# Mutations in a minibinder against a Bacteroidota acyl carrier protein

The target was an acyl carrier protein from Bacteroidota.

Target sequence: MNEERYHQLRDIIQIYLPEDVSVTDISKESHFTNELNINSAHLVDIVLDVEDAFDIMLENEDMEQMQTVGDALDIIETKLAKK

Starting binder sequence: GRRVRVAVRAERRPDYVRVRMRVRDLDTGEEYPLEAEYDEAAGELVRLVFRGGIQLDLLRVLRDFVRALVLRILAEGDGAPRVPFAEILVRYRQ

The two are predicted to dock like this:
């Protein structure tokens, strides 16, 4: 059901991955900072790119709760359901 | 739209540029700090620290402002200027 949205999210995240992390190693359990080594500036970039790609509005609380890729996917799906 | 005034200090080191900002909302008078680091080898911002509760529309504008400022500092070389004051018009989503 969510595979298309997951692929879109993964494409966004891939832009900001450090060179030593492969996009093929991403899973819903992957932590942005602890496992994917995404820095705080790039996490902001991801949040803003997600808003643009999915045409949704995110809030500060959403960004604070976004620890894993699965968290991000859940937030995206929740915001899309409310559109 | 809302306007903010920024007071900026930049520190250029061999490997990075650090930018410290005090951001003042000209409508409410509220101030909050923002700090950024630009890694010269990576060619991008690698750290962005700000007060919780900042509106994402404002954060987007401030991130872009910092990027533009750092690129200007790098283009000017060792003669980097003193802290500029800037007035930025920002449209917030409420």
């Amino acid at each position: 059901m969510n595979e298309e949205r997951y692929h879109q999210l993964r494409d966004i995240i891939q832009i900001y991955l450090p060179e030593d992390v492969s996009v093929t190693d991403i899973s819903k359990e992957s932590h942005f900072t602890n496992e994917l080594n995404i820095n705080s500036a790039h996490l902001v970039d991801i949040v803003l790119d997600v808003e643009d790609a999915f045409d949704i509005m995110l809030e500060n609380e959403d960004m604070e709760q976004m620890q894993t890729v699965g968290d991000a996917l859940d937030i995206i799906e929740t915001k899309l359901a409310k559109k | 739209g809302r306007r903010v005034r920024v007071a900026v200090r930049a520190e250029r080191r061999p490997d990075y540029v650090r930018v410290r900002m005090r951001v003042r909302d000209l409508d409410t008078g509220e101030e909050y700090p923002l700090e950024a680091e630009y890694d010269e080898a990576a060619g991008e911002l690698v750290r962005l620290v700000f007060r919780g509760g900042i509106q994402l529309d404002l954060l987007r504008v401030l991130r872009d402002f910092v990027r533009a400022l750092v690129l200007r500092i790098l283009a000017e070389g060792d003669g980097a200027p003193r802290v500029p004051f800037a007035e930025i018009l920002v449209r917030y989503r409420q």

All structures and changes in binding described here were predicted by computation, and none was observed experimentally.

## R to Y at positions 60 and 93

Both binder arginines formed salt bridges with target E51. R60 also paired with target D52 and lay against target L48, while R93 touched target M57. The variant carrying two tyrosines was predicted to bind far worse than the starting design. It had no reliable docked position, probably because neutral rings could not replace positive charges beside an acidic patch.

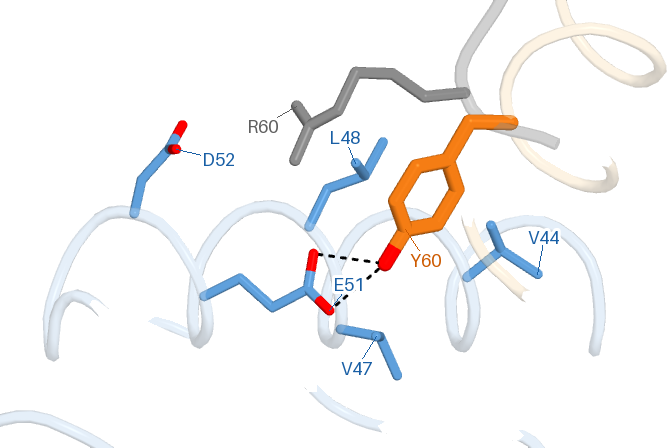
R to Y at position 60 near target V44, V47, L48, E51 and D52, with the old side chain gray, the new one orange and target residues blue. The close-ups each come from a single predicted structure, whose polar contacts are dashed; a bond that most other predictions lack is treated as absent in the text.

## R to M at position 47 and L to M at position 56

Binder R47 only grazed target S40 and A41, while L56 rested on target L58, E59 and M63. Together, the mutations improved predicted binding, and this became the best design so far.

M47 remained peripheral. M56 traded target L58 for V47, and binder R63 gained contact with target L48. Flexible methionine may have suited the nonpolar surface around target V47, although neither mutation was tested alone.

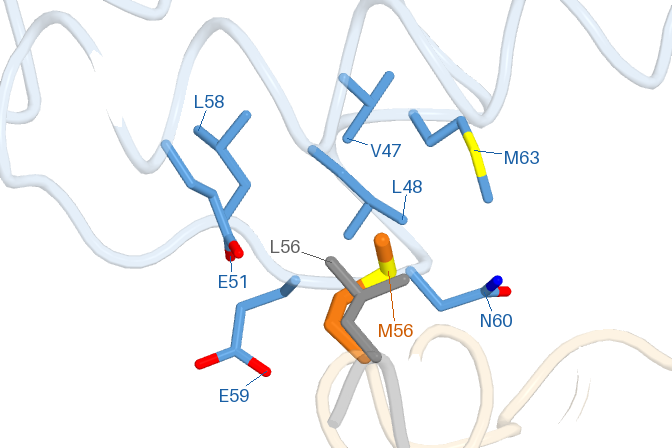
L to M at position 56, with target V47, L48, E51, L58, E59, N60 and M63.

## L to M at position 45, L to I at 48, G to A at 53 and R to P at 93

Binder L45 skimmed target N39, A41 and H42. Binder L48 touched target A41 and V44 and made a backbone hydrogen bond to S40. G53 bonded similarly to target N60, and R93 paired with target E51. With these mutations, the binder was expected to bind less avidly than the best design so far.

M45 and I48 preserved their contacts, and binder G52 took over the bond to N60. M56 reached target E51, but P93 lost the salt bridge and F50 left target V44, losses that may explain the decline.

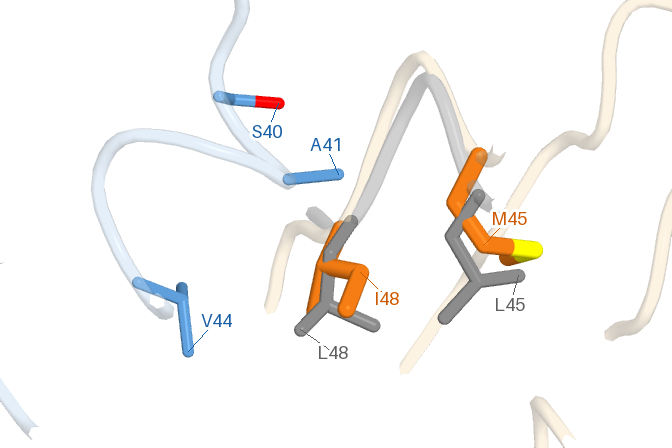
L to I at position 48 and L to M at 45, with target S40, A41 and V44.

## F to P at position 50 and P to M at position 84

Binder F50 lay against target V44 and M63, while P84 sat in a loop without lasting target contact. After these mutations, modelled binding was much looser than for the best design so far. No dependable complex emerged, and either the lost aromatic ring or a loosened loop could have been responsible.

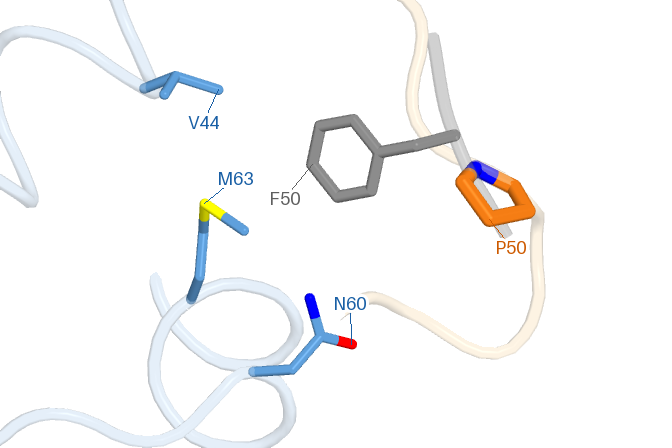
F to P at position 50, overlaid on the earlier design's pose, with target V44, N60 and M63.

## L to V at position 45, L to Y at 48, R to L at 93 and Q to M at 94

Binder L45 and Q94 were marginal, L48 met target A41 and V44, and R93 paired with target E51. The variant carrying all four mutations was predicted to underperform the best design so far by a wide margin. Its placement was uncertain. Tyrosine may have been too bulky at position 48, and losing the charge at 93 may have contributed.

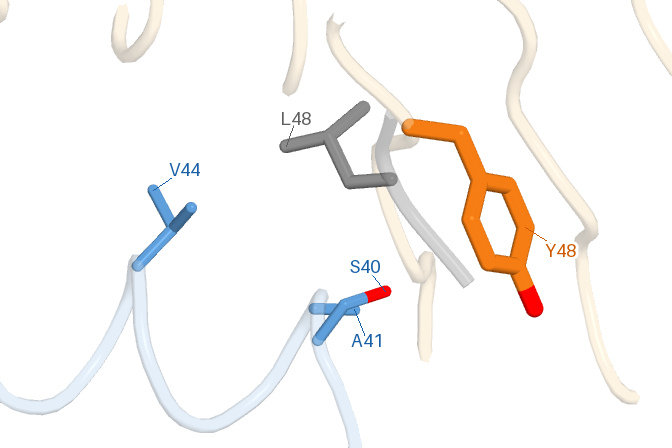
L to Y at position 48, overlaid on the earlier design's pose, with target S40, A41 and V44.

## M to H at position 47 and L to Y at position 59

Binder M47 brushed target S40 and A41, and L59, in the first helix, pressed against target V44. Introduced into the best design so far, the mutations severely impaired predicted binding. No convincing docking resulted, perhaps because a large ring with a polar tip fitted poorly where leucine had met valine.

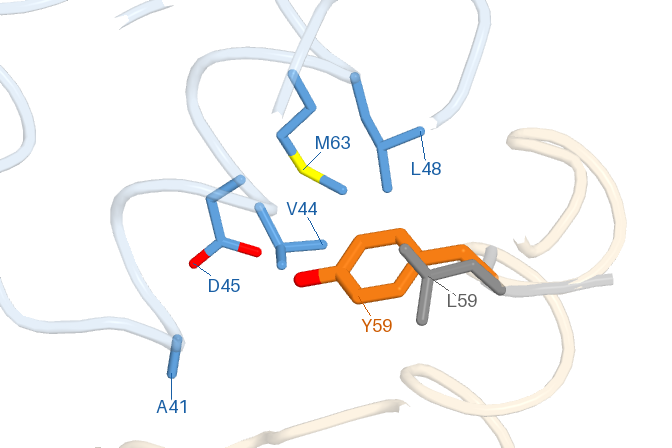
L to Y at position 59, overlaid on the earlier design's pose, with target A41, V44, D45, L48 and M63.

## M to R at position 47, F to P at 50, I to M at 54 and Q to P at 55

On the binder's fourth strand, M47 was peripheral and F50 touched target V44 and M63. In the following loop, I54 grazed target N60 and Q55 had no stable partner. With these mutations, the binder was expected to bind far more avidly, and it became the best design so far.

P50 retained only target M63, the other three changed little at the interface, and binder G53 lost its hydrogen bond to target N60. The contacts did not explain the gain, though the prolines may have stiffened the approach to the helix. P50 had also appeared in a poor variant, so that setback probably reflected position 84 or the different neighboring residues.

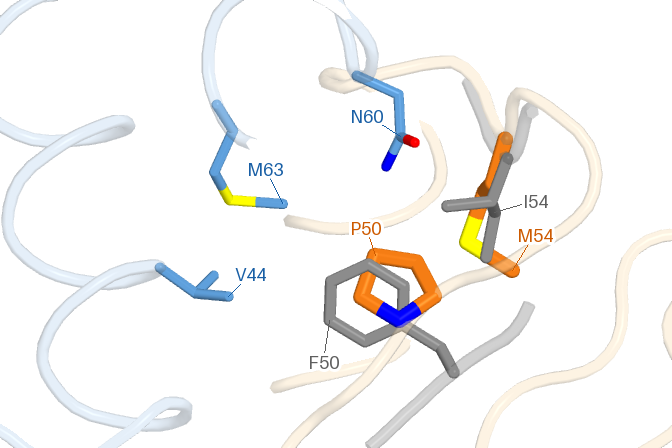
F to P at position 50 and I to M at 54, with target V44, N60 and M63.

## L to M at position 48 and I to L at position 88

Binder L48 contacted target S40, A41 and V44, whereas I88, on the fifth strand, made no consistent contact. After both mutations, computed binding was about as before, and neither was kept. M48 reproduced the packing and the backbone hydrogen bond, suggesting room for a flexible nonpolar side chain of similar size.

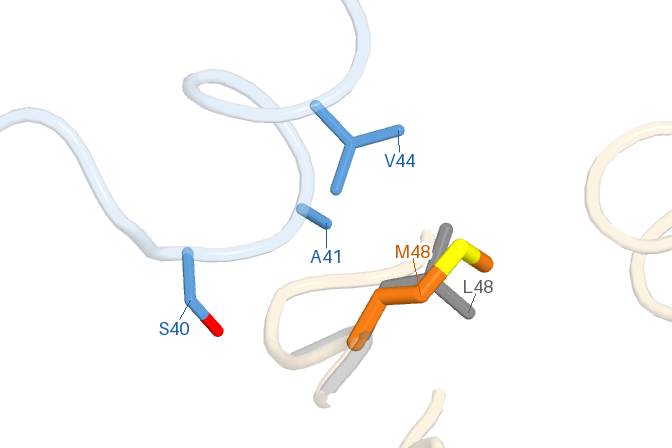
L to M at position 48, with target S40, A41 and V44.

## P to F at position 84 and I to L at position 88

Neither binder residue had a lasting contact with the target. The variant carrying both mutations fell far behind the best design so far in predicted binding and could not be placed reliably. L88 had just been tolerated, and both variants lacking P84 had fared badly, so this proline may have supported the binder's own shape.

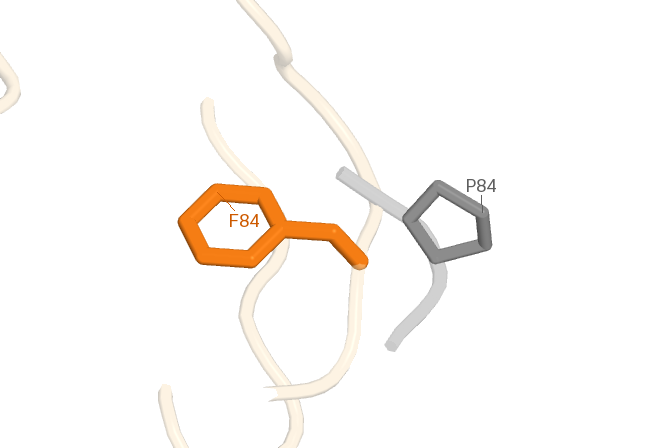
P to F at position 84, overlaid on the earlier design's pose, with no target residue close enough to draw.

## L to W at position 45 and R to N at position 67

Binder L45 lightly touched target N39, A41 and H42, and R67 formed a salt bridge with target D45. These mutations greatly weakened the modelled binding of the best design so far, leaving no trustworthy complex. Short, neutral asparagine could not supply that salt bridge, and tryptophan may have crowded the interface edge.

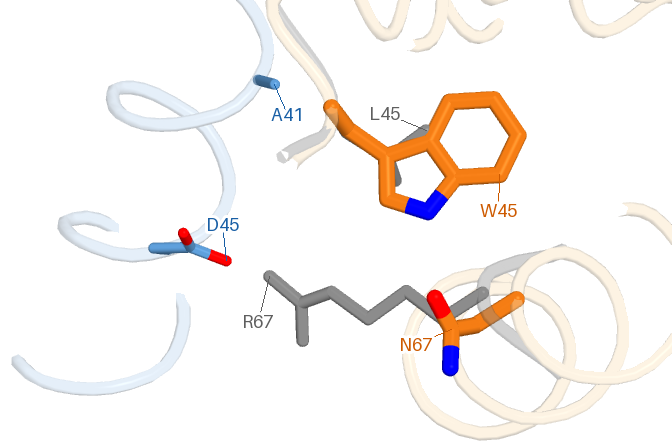
L to W at position 45 and R to N at 67, with target A41 and D45.

## L to I at positions 45 and 48, M to L at 56 and G to A at 77

Binder L48 met target A41 and V44, and M56 now lay on target V47, L48 and E59. L45 was marginal, and G77 had no regular contact. With these mutations, the binder was expected to bind much less avidly than the best design so far. Its docking was unresolved. Changed branching at positions 48 and 56 may have spoiled the fit, although I48 and L56 had each docked in earlier designs.

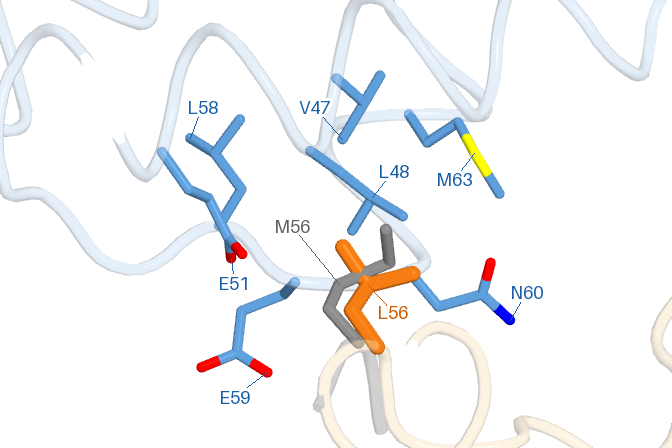
M to L at position 56, with target V47, L48, E51, L58, E59, N60 and M63.

## L to V at position 59 and R to L at position 60

Binder L59 touched target V44, while R60 lay on target L48 and paired with E51 and D52. After these mutations, predicted binding was far looser than for the best design so far, with no settled placement. Valine probably reached less far than L59 had, and leucine at 60 offered the acids no charge.

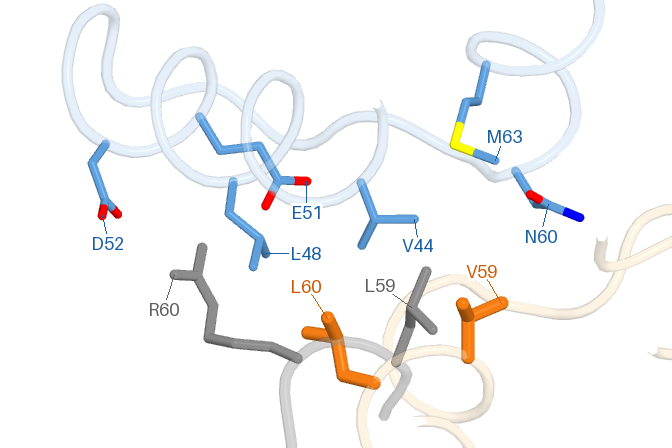
R to L at position 60 and L to V at 59, with target V44, L48, E51, D52, N60 and M63.

## E to A at position 40, L to I at 48, P to F at 50 and L to F at 62

Binder E40 and L62 had no persistent contacts, L48 met target A41 and V44, and P50 touched target M63. The variant carrying these mutations was predicted to underperform the best design so far badly.

F50 still touched M63, and I48 kept the backbone bond to target S40. However, I48 lost target V44 and M56 lost target V47. Poorer nonpolar packing was a plausible cause, though no single mutation could be blamed.

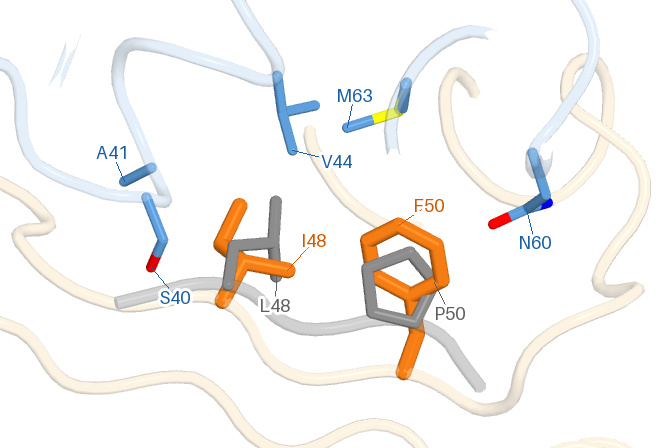
L to I at position 48 and P to F at 50, with target S40, A41, V44, N60 and M63.

## L to Y at position 45, P to A at 50, M to R at 56 and L to F at 59

Binder L45 sat at the rim, while P50, M56 and L59 together covered target V44, V47, L48, E59 and M63. Introduced into the best design so far, the mutations sharply impaired computed binding. The binder docked differently, and none of the new residues held a contact. Added charge and bulk probably did not suit this largely nonpolar patch.

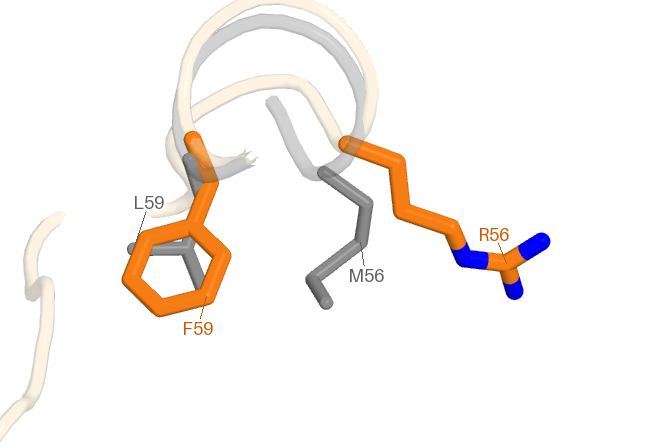
M to R at position 56 and L to F at 59, with the old binder overlaid on the new pose and no target residue close enough to draw.

## R to E at position 9 and R to L at position 82

Binder R9, on the first strand, and R82, in a loop, had no sustained target contact. With both mutations, the binder was expected to bind more avidly, and it became the best design so far. Neither new residue engaged the target, so contacts offered no explanation. An indirect effect on the fold or charge distribution was possible.

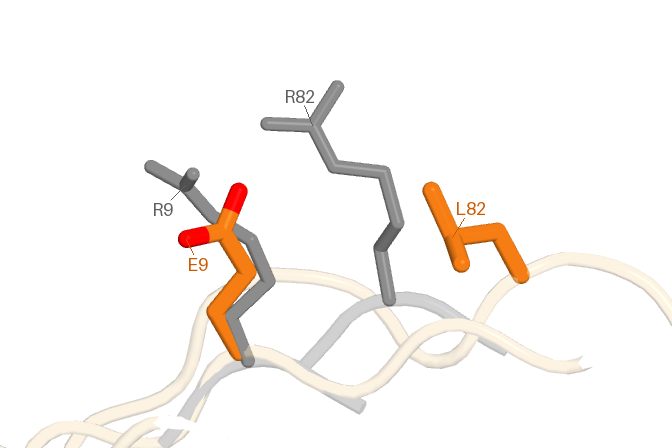
R to E at position 9 and R to L at 82, with no target residue close enough to draw.

## M to L at position 56 and R to P at position 63

Binder M56 touched target V47 and E59, while R63 paired with target D45 and leaned on target L48. After these mutations, modelled binding was much looser than for the best design so far, and no credible complex formed. Proline removed a charge and probably distorted the helix that carried most of the interface.

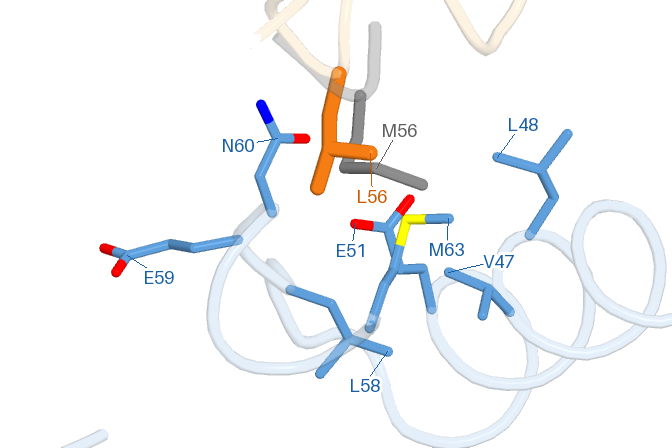
M to L at position 56, with target V47, L48, E51, L58, E59, N60 and M63.

## L to V at position 59 and R to K at position 60

Binder L59 rested on target V44, and R60 bridged target E51 and D52. The variant carrying valine and lysine was predicted to bind far worse than the best design so far.

V59 only grazed target V44 and N60. K60 still touched target L48, as M56 now did, but lost both salt bridges. Positive charge alone seemed insufficient, perhaps because arginine's longer, forked end could span both acids. The shorter V59 may have shared the blame.

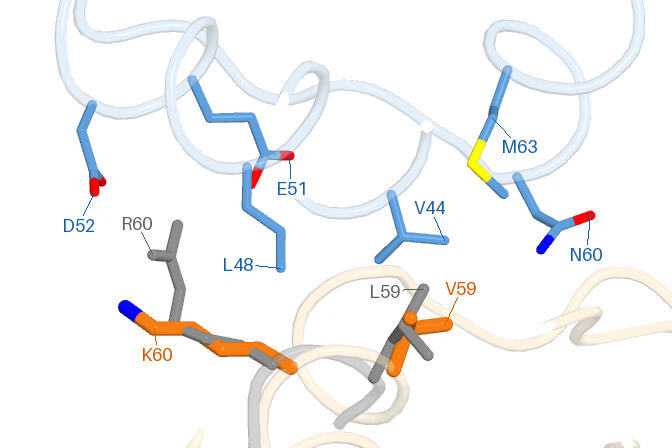
R to K at position 60 and L to V at 59, with target V44, L48, E51, D52, N60 and M63.

## V to I at position 46 and M to E at position 56

Binder V46 lay against target N39, and M56 against target V47 and E59. Introduced into the best design so far, the mutations greatly impaired predicted binding. The binder adopted another orientation in which neither residue held a contact. Glutamate was probably unwelcome beside nonpolar V47 and acidic E59.

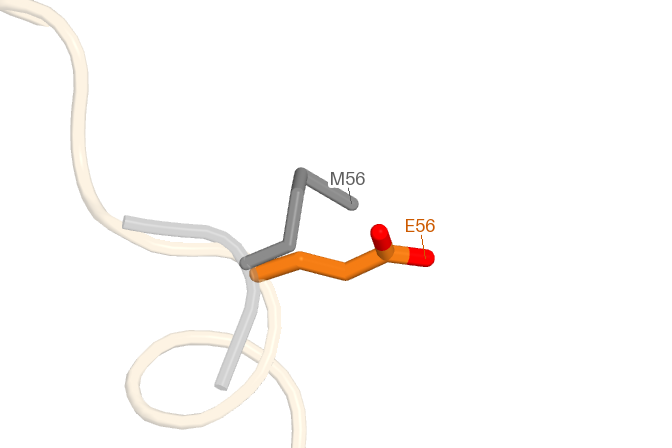
M to E at position 56, with the old binder overlaid on the new pose and no target residue close enough to draw.

## The final design and the target's preferences

The best design overall was the variant that added E9 and L82 to the previously retained P50, M54, P55 and M56. It was predicted to bind far better than the start, with a confidently modelled interface.

Final sequence: GRRVRVAVEAERRPDYVRVRMRVRDLDTGEEYPLEAEYDEAAGELVRLVPRGGMPMDLLRVLRDFVRALVLRILAEGDGAPLVPFAEILVRYRQ

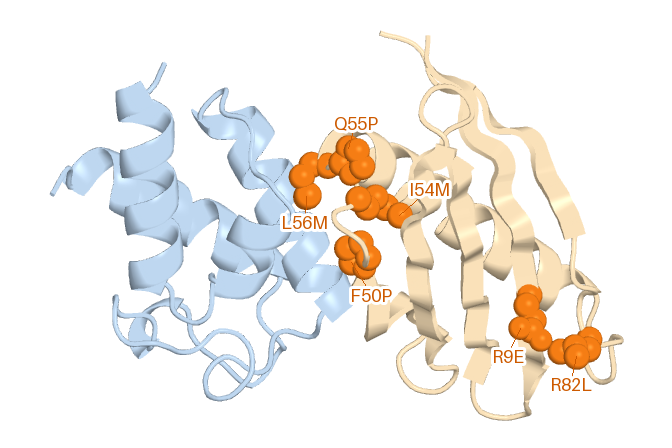
The final complex, with the target pale blue, the binder pale orange and side chains that differ from the start as orange spheres.

The predictions favored a binder helix combining arginines with moderately sized nonpolar side chains. R60 paired with target E51 and D52, and R63 and R67 with target D45, while R60 and R63 also covered target L48. Flexible M56 met target V47 and E59, and L59 met target V44. On the binder's fourth strand, V46 touched target N39 and P50 touched target M63. Leucine or methionine at binder position 48 covered target A41 and V44 while making a backbone hydrogen bond to target S40.

The predictions disfavored variants that replaced those arginines, even with lysine at 60, put a charge at 56, resized L59, placed isoleucine or tyrosine at 48, or removed P84. They also favored some changes outside the direct contacts. Every variant combined mutations, so each preference at a single position remained an inference.